Replacements at the interface of a nanobody and an SCP2 domain

The target, an SCP2 domain-containing protein from unclassified Achromatium, possibly one domain of it: MPYTRSCVSHYLTLPMQLLPQEVRYKIAAQILNMIFHKERNQGDLDFLENHQVRIALADANLDVLITLKNRQIYPITKDETPELTISGTIYDYLLLIAGREDPDTLFFQRRLSMQGDTGLGVHLKNFLAAIDYTTLPLGNFIQPTVNKGLSFYEWLM

The starting binder, a 126-residue nanobody: QVQLQESGGGLVQAGGSLRLSCAASERISSSYIMGWFRQGPGKEREFAAAIIGSRGTAYYADSVKGRFTISRDNDKNTVYLQMNSLKPDDTAVYYCAAAHFLDFGSGTPDSDWKYWGQGTQVTVSS

Structure prediction before any mutation:
């Protein structure tokens, strides 16, 4: 079953893959703003100010290019080269957001990876390691969806 | 450039214990992964243990889990491998290694670990 999650990720993200890039990027940025609302307002993401970071879902061939301005995450829809790319599978990103796996472990196991600017990469890694994942504002709708997604992927194992 | 020096190897009887030390030439930040590898006679070098991140999370190969403990002392710039319940199969040259997390995923697993010590011999007699 080594390809089952990759096939499922492709089919589950098909509606998103069919949207224009601009729409996908706007949706992704709004989700990120909601998830990291507290951390943005505390200044914990200020190291991203005017920098370009690409977030890639390797098993779904989807990405978003983002920047930070005035503590808000904005999509970059122009053709710009990212200074840093972080990449992982949907399952591993879900484990991270749910607080079920430590980000340092995911990097060590090569389940998350970063490529690009070394300084920016160190800051992003330290940010991810410092988050109290139990306080993320996942809401009544987002948290059950994340938990159901994790249960479904784990059932496929 | 990080230089690593192992010490603490030697001869020990089966069931015994040893503590290996790895001194680093400069301060090891939380962005570095520190680890121990070992190479037995006629075998390929294999991963044994790593200590990662600012939290000091430990990761172990199945063959040593429960018997070995990796730790670090940031004030001394030193990583330790406490080896208990040693078996003759643990006989190997033990290498300290370090990697920056940004090096992971850019090449082969062996190339991810950029810095290596000279190794220290551990011999476990029956």
């Amino acid at each position: 079953m080594p390809y089952t999650r990759s096939c499922v990720s492709h089919y589950l993200t098909l509606p998103m893959q069919l949207l224009p890039q601009e729409v996908r990027y706007k949706i992704a940025a709004q989700i990120l703003n909601m998830i990291f609302h507290k951390e943005r307002n505390q200044g914990d993401l200020d190291f991203l100010e005017n920098h370009q970071v690409r977030i890639a879902l390797a098993d779904a061939n989807l990405d978003v290019l983002i920047t930070l301005k005035n503590r808000q995450i904005y999509p970059i829809t122009k053709d710009e080269t990212p200074e840093l790319t972080i990449s992982g599978t949907i399952y591993d990103y879900l484990l991270l957001i749910a607080g079920r796996e430590d980000p340092d472990t995911l990097f060590f196991q090569r389940r998350l990876s970063m490529q690009g600017d070394t300084g920016l990469g160190v800051h992003l890694k330290n940010f991810l390691a410092a988050i109290d994942y139990t306080t993320l504002p996942l809401g009544n709708f987002i948290q059950p969806t994340v938990n159901k997604g994790l249960s479904f992927y784990e059932w496929l194992m | 450039q990080v230089q690593l020096q192992e010490s603490g190897g030697g001869l020990v009887q089966a069931g015994g214990s040893l503590r290996l030390s790895c001194a680093a030439s400069e301060r090891i930040s939380s962005s570095y992964i520190m680890g121990w590898f070992r190479q037995g006679p006629g075998k390929e070098r294999e991963f044994a243990a790593a200590i990662i991140g600012s939290r000091g999370t430990a990761y172990y190969a199945d063959s040593v889990k429960g018997r070995f403990t990796i730790s670090r002392d940031n004030d001394k710039n030193t990583v330790y491998l406490q080896m208990n319940s040693l078996k003759p199969d643990d006989t190997a040259v033990y290498y300290c290694a370090a990697a920056h997390f940004l090096d992971f995923g850019s090449g082969t697993p062996d190339s991810d670990w950029k810095y290596w010590g000279q190794g220290t011999q551990v011999t476990v007699s029956s």

The site comprised helical target residues around F108 and V122, strand residues including M114, and loop residues including R110. The nanobody met it with all three complementarity-determining regions (CDRs) and framework residue F47. Numbering is sequential along each chain and follows no antibody scheme. Every structure, and every gain, loss or tie described here, was estimated by computation rather than measured. Each design was compared with its parent, the best design up to that point.

The first design combined I to A at position 52 in CDR2 with F to I at 104 and G to F at 105 in CDR3, and was computed to be unfavorable. Binder I52 had rested against target D104, T105 and F108, binder F104 against target F108 and R110, and binder G105 had grazed R110. No reliable binding arrangement emerged, and no single replacement could be blamed.

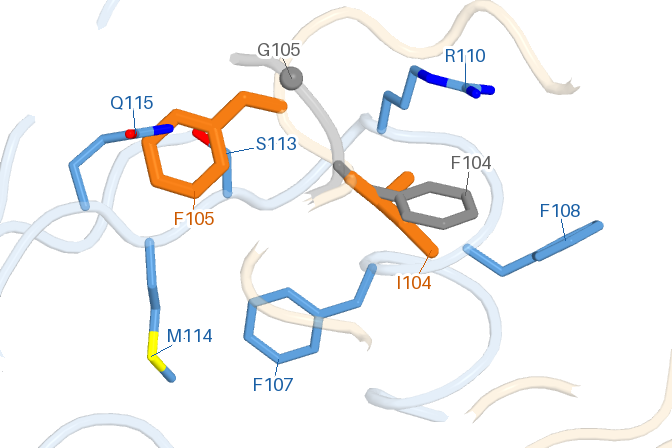
F to I at 104 and G to F at 105, overlaid on the parent's pose near target F108 and R110, with old side chains gray, new ones orange and target residues blue. In every panel, a dashed line is a polar contact in that particular model; the description keeps to bonds found in a majority of the models.

Replacing D with E at position 112 in CDR3 was computed to be favorable. Both residues formed a salt bridge with target R110. Glutamate carries the same negative charge one methylene farther out, which may have let it meet the arginine more comfortably. This design became the parent.

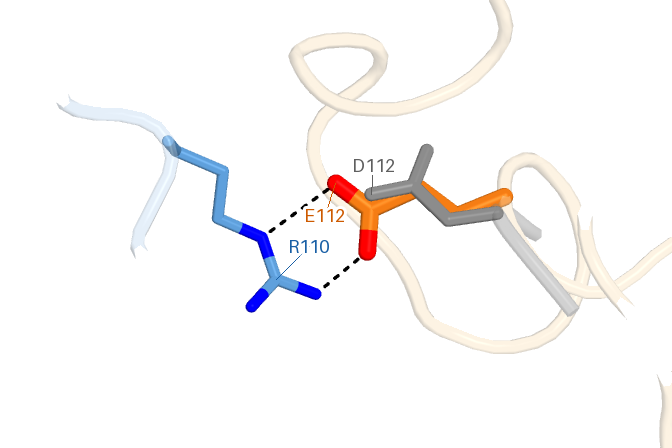
D to E at 112, beside target R110.

F to E at position 104 was computed to be strongly unfavorable. The phenylalanine had lain against target F108 and R110, and without it the binder could not be placed with confidence. A nearby arginine might seem to invite an acid, but losing nonpolar contact probably cost more than any attraction could repay.

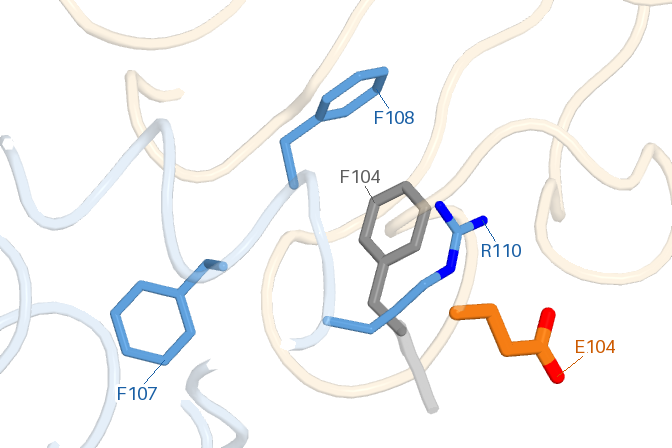
F to E at 104, overlaid on the parent's pose near target F107, F108 and R110.

Together, I to N at position 52, F to R at 104 and G to D at 105 were computed to be highly unfavorable. The binding arrangement became uncertain. Both hydrophobic residues had touched target F108, so making them polar plausibly weakened that patch, although the aspartate may also have contributed.

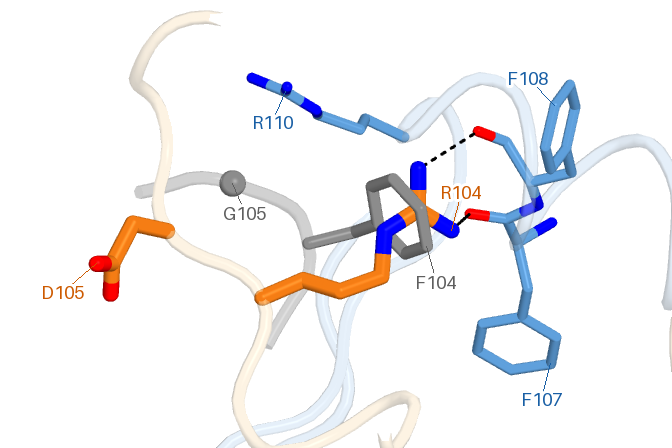
F to R at 104 and G to D at 105, with target F107, F108 and R110.

The next design carried Y to H at position 59 in CDR2, F to I at 104 and E to Q at 112, and the computed effect was very unfavorable. In the parent, Y59 had hydrogen-bonded to target T105 and packed against T105 and F108. This design altered two neighbors of F108 and removed the charge paired with target R110. It gave no dependable pose, and the causes could not be separated.

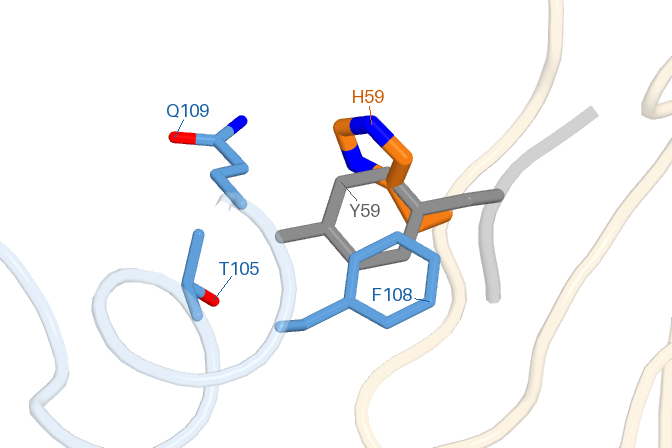
Y to H at 59, near target T105, F108 and Q109.

On its own, F to L at position 104 was computed to be strongly unfavorable. Leucine is hydrophobic, but smaller than phenylalanine and not flat. In this parent it apparently could not stand in for the ring against target F108 and R110, and the complex was no longer predicted with confidence.

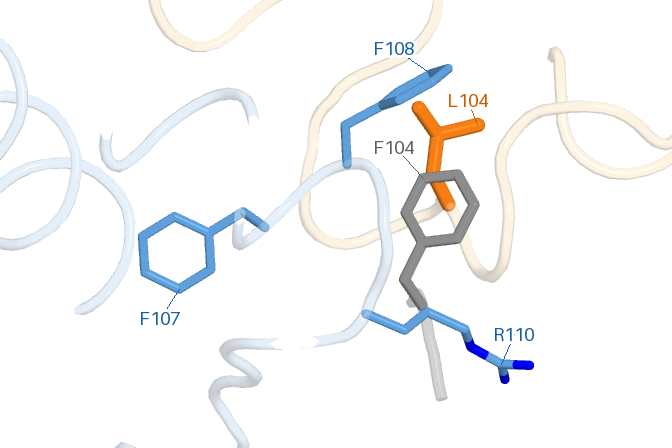
F to L at 104, with target F107, F108 and R110.

In CDR1, S to T at position 31 was computed to be unfavorable. Serine had brushed target V122 and K125, whereas threonine brushed only V122. The added methyl may have fitted awkwardly, though such faint contacts explained little.

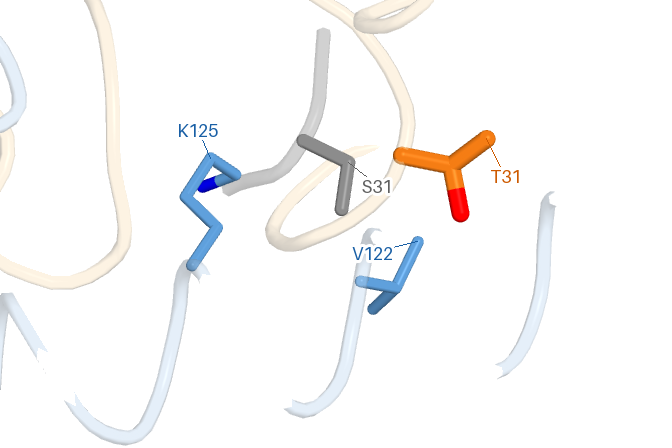
S to T at 31, near target V122 and K125.

For I to R at position 52, the computed outcome was highly unfavorable. Isoleucine had packed against target D104 and F108, and arginine left the binder without a convincing placement. Although D104 offered an opposite charge, a long, charged side chain probably suited the space beside F108 poorly.

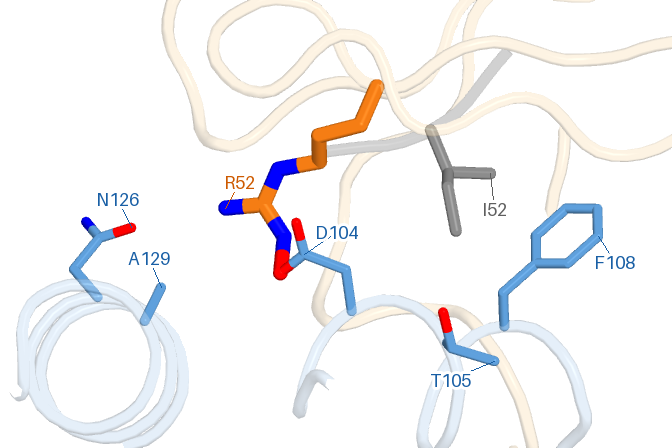
I to R at 52, with target D104, T105 and F108.

Y to L at position 59, G to Q at 105 and W to D at 113 in CDR3 were jointly computed to be very unfavorable. Beyond Y59's contacts, the parent had only glancing ones here: G105 with target R110, and W113 with target F108 and R110. No trustworthy pose remained. Removing two aromatic rings near F108 was a possible cause, but none of the replacements was isolated.

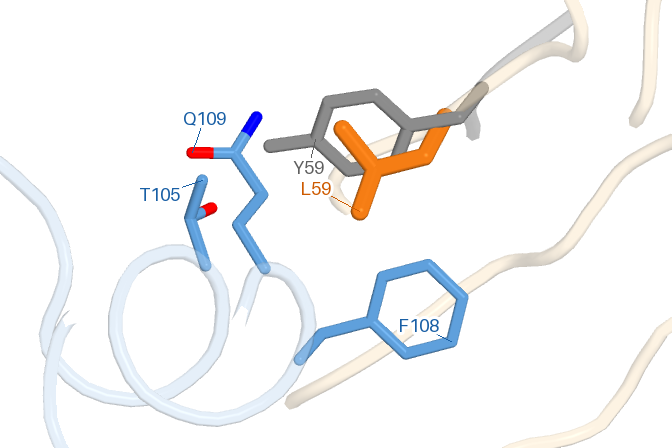
Y to L at 59, near target T105, F108 and Q109.

S to D at position 54 in CDR2 was computed to be roughly neutral, and the parent was kept. Either residue made only marginal contact with target D104, probably too little for the added charge to matter.

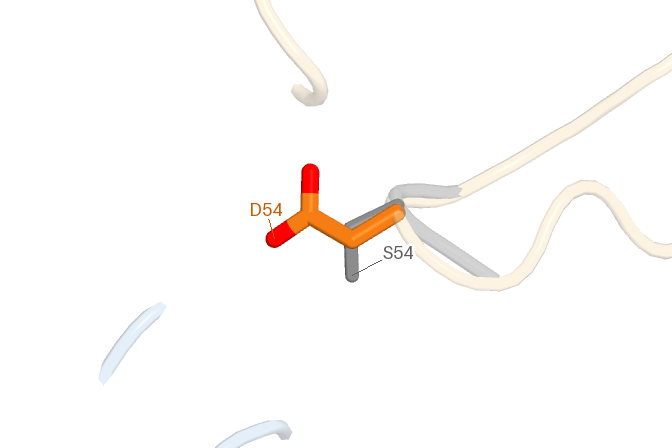
S to D at 54, with no target residue close enough to be drawn.

Changing F to Q at position 101 in CDR3 was computed to be strongly unfavorable. The ring had nestled among target F107, M114, G121, V122 and K125, and with glutamine the binding arrangement was unresolved. That largely nonpolar surface presumably offered a polar amide little in return for shedding its water, suggesting that F101 served as an anchor.

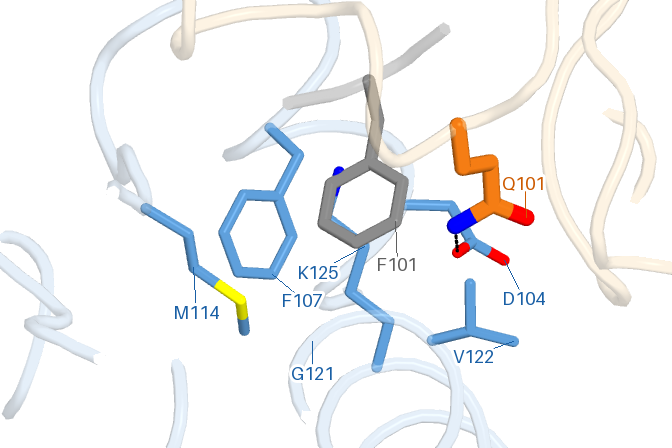
F to Q at 101, among target F107, M114, G121, V122 and K125.

S to G at position 30 in CDR1 made essentially no computed difference and was not carried forward. A backbone hydrogen bond to target K125 gave way to a light touch, so that bond appeared to contribute little.

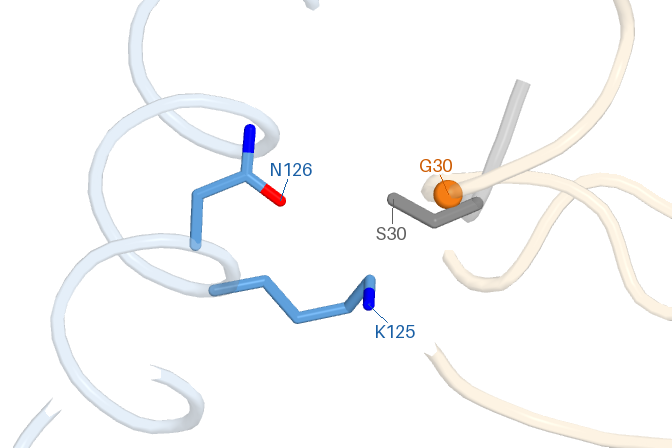
S to G at 30, near target K125 and N126.

A design with Y to R at position 59, L to I at 102 in CDR3 and W to L at 113 was computed to be highly unfavorable. Binder L102 had packed against target M114 and T118, while Y59 and W113 had bordered target F108. With both patches altered, no credible pose was found, and the loss could not be assigned to either.

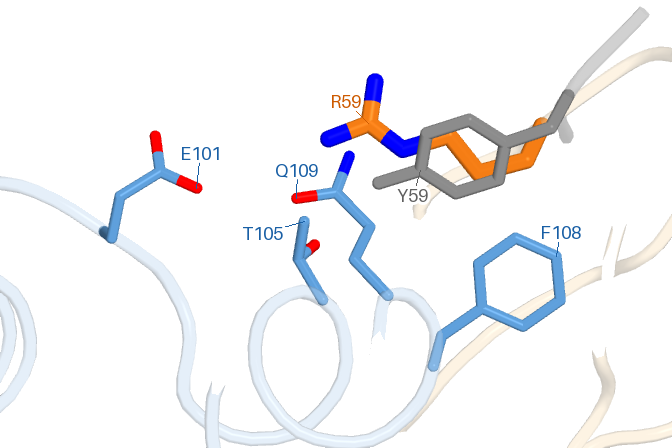
Y to R at 59, with target T105, F108 and Q109.

Combining L to A at position 102, F to L at 104 and E to D at 112 was computed to be very unfavorable. All three shortened side chains that had reached the target, at M114 and T118, at F108 and R110, and at R110, respectively. The binder's placement became uncertain. Leucine at 104 had already done as much alone, so this revealed little about alanine at 102.

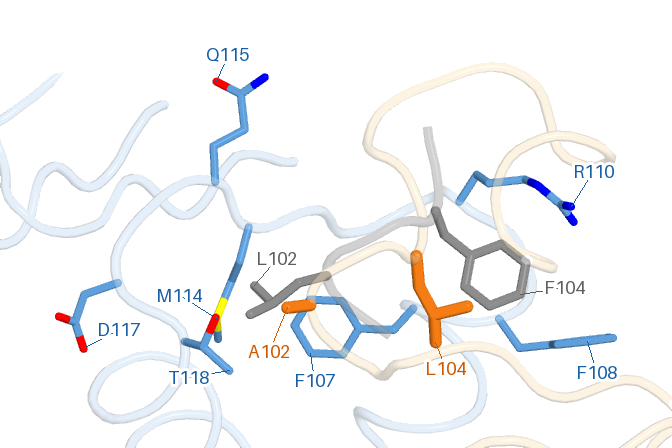
F to L at 104 and L to A at 102, overlaid on the parent's pose near target F108, R110, M114 and T118.

The computed effect of Y to F at position 59 was about neutral, leaving the parent in place. Phenylalanine lost the hydrogen bond to target T105 but still packed against T105 and F108. The hydroxyl therefore seemed dispensable as long as the ring remained.

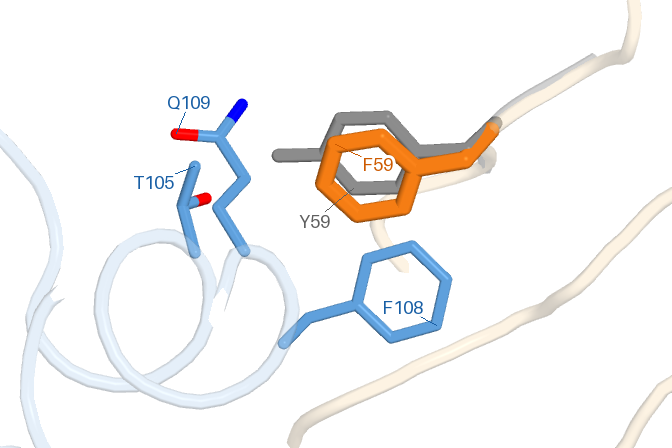
Y to F at 59, beside target T105, F108 and Q109.

I to V at position 33 in CDR1, F to L at 104 and G to N at 105 were together computed to be favorable, and all three passed into the new parent. V33 kept the contact with target F108, L104 packed against target F108 and R110, and N105 made no consistent contact. Leucine alone had been strongly unfavorable in the same parent, so one or both companions evidently changed its effect. The contacts did not show how. Perhaps valine adjusted the fit around F108, or asparagine reshaped the loop by replacing a flexible glycine.

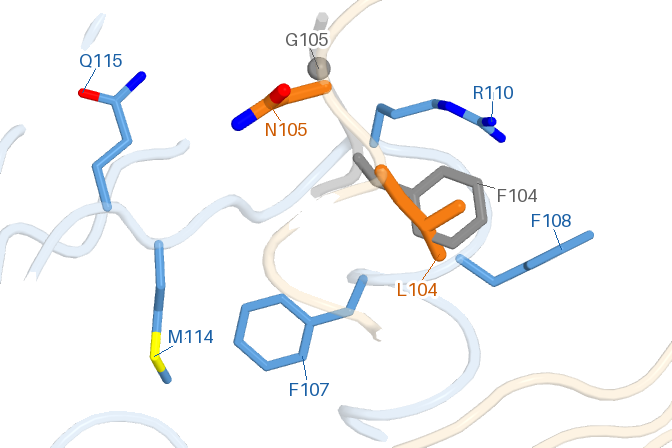
F to L at 104 and G to N at 105, with target F107, F108, R110 and M114.

Next, L to M at position 102 was computed to be favorable. Methionine retained leucine's contacts with target M114 and T118 and also reached Q115 and G121. Its longer, unbranched side chain probably followed this surface more closely while staying nonpolar. This design became the parent.

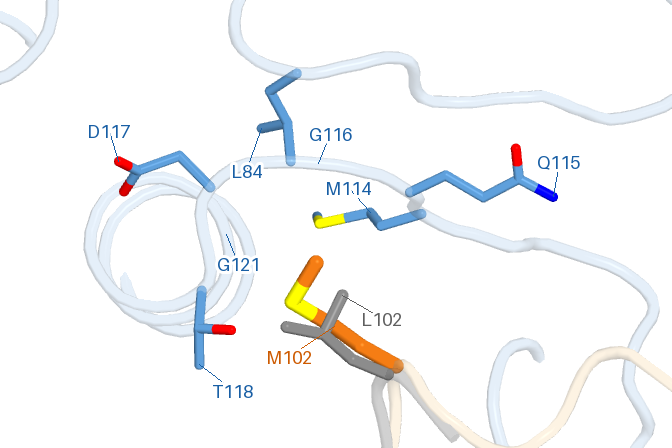
L to M at 102, among target M114, Q115, T118 and G121.

L to K at position 104 was computed to be strongly unfavorable. Packing against target F108 and R110 gave way to a backbone hydrogen bond with R110, and binder R55 gained a salt bridge to target D102. These polar contacts apparently could not offset the lost packing, and the lysine's positive charge may also have been unwelcome near R110.

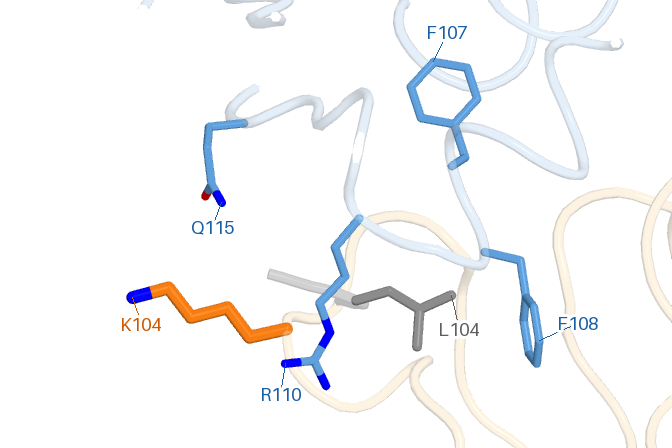
L to K at 104, near target F107, F108 and R110.

The best design overall therefore carried I to V at position 33, L to M at 102, F to L at 104, G to N at 105 and D to E at 112. It was computed to be far more favorable than the start, with a confidently predicted interface.

Its sequence: QVQLQESGGGLVQAGGSLRLSCAASERISSSYVMGWFRQGPGKEREFAAAIIGSRGTAYYADSVKGRFTISRDNDKNTVYLQMNSLKPDDTAVYYCAAAHFMDLNSGTPDSEWKYWGQGTQVTVSS

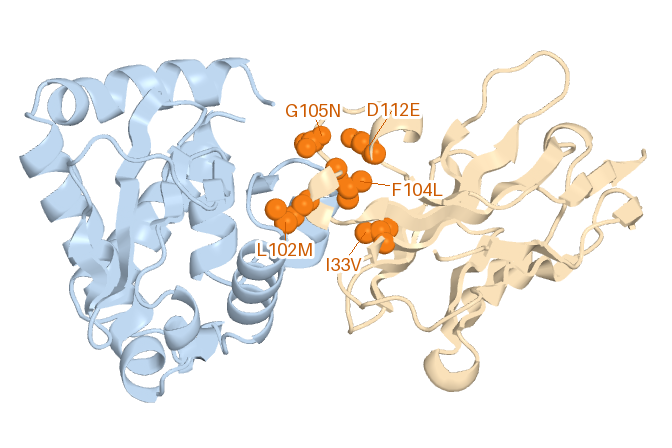
The final complex, with the target pale blue, the binder pale orange and side chains that differ from the start as orange spheres.

The predictions favored a binder that surrounded target F108 with nonpolar side chains, supplied by V33, F47, A50, I52, Y59 and L104. At binder position 59, either tyrosine or phenylalanine served. At 104, leucine was favored only in the company of V33 and N105, so those replacements are best treated as a set. On the neighboring patch, the predictions favored an aromatic ring at 101 against target F107, M114 and V122, and methionine at 102 along target M114 and T118. Target R110 was best paired with glutamate at 112.

The predictions argued against charge at binder positions 52 and 104, even beside an oppositely charged target residue, against a polar amide at 101, and against threonine in place of S31. Positions 30 and 54 tolerated the replacements tried but gained nothing. Overall, predicted binding depended more on well-fitted nonpolar packing and a well-placed salt bridge than on peripheral hydrogen bonds.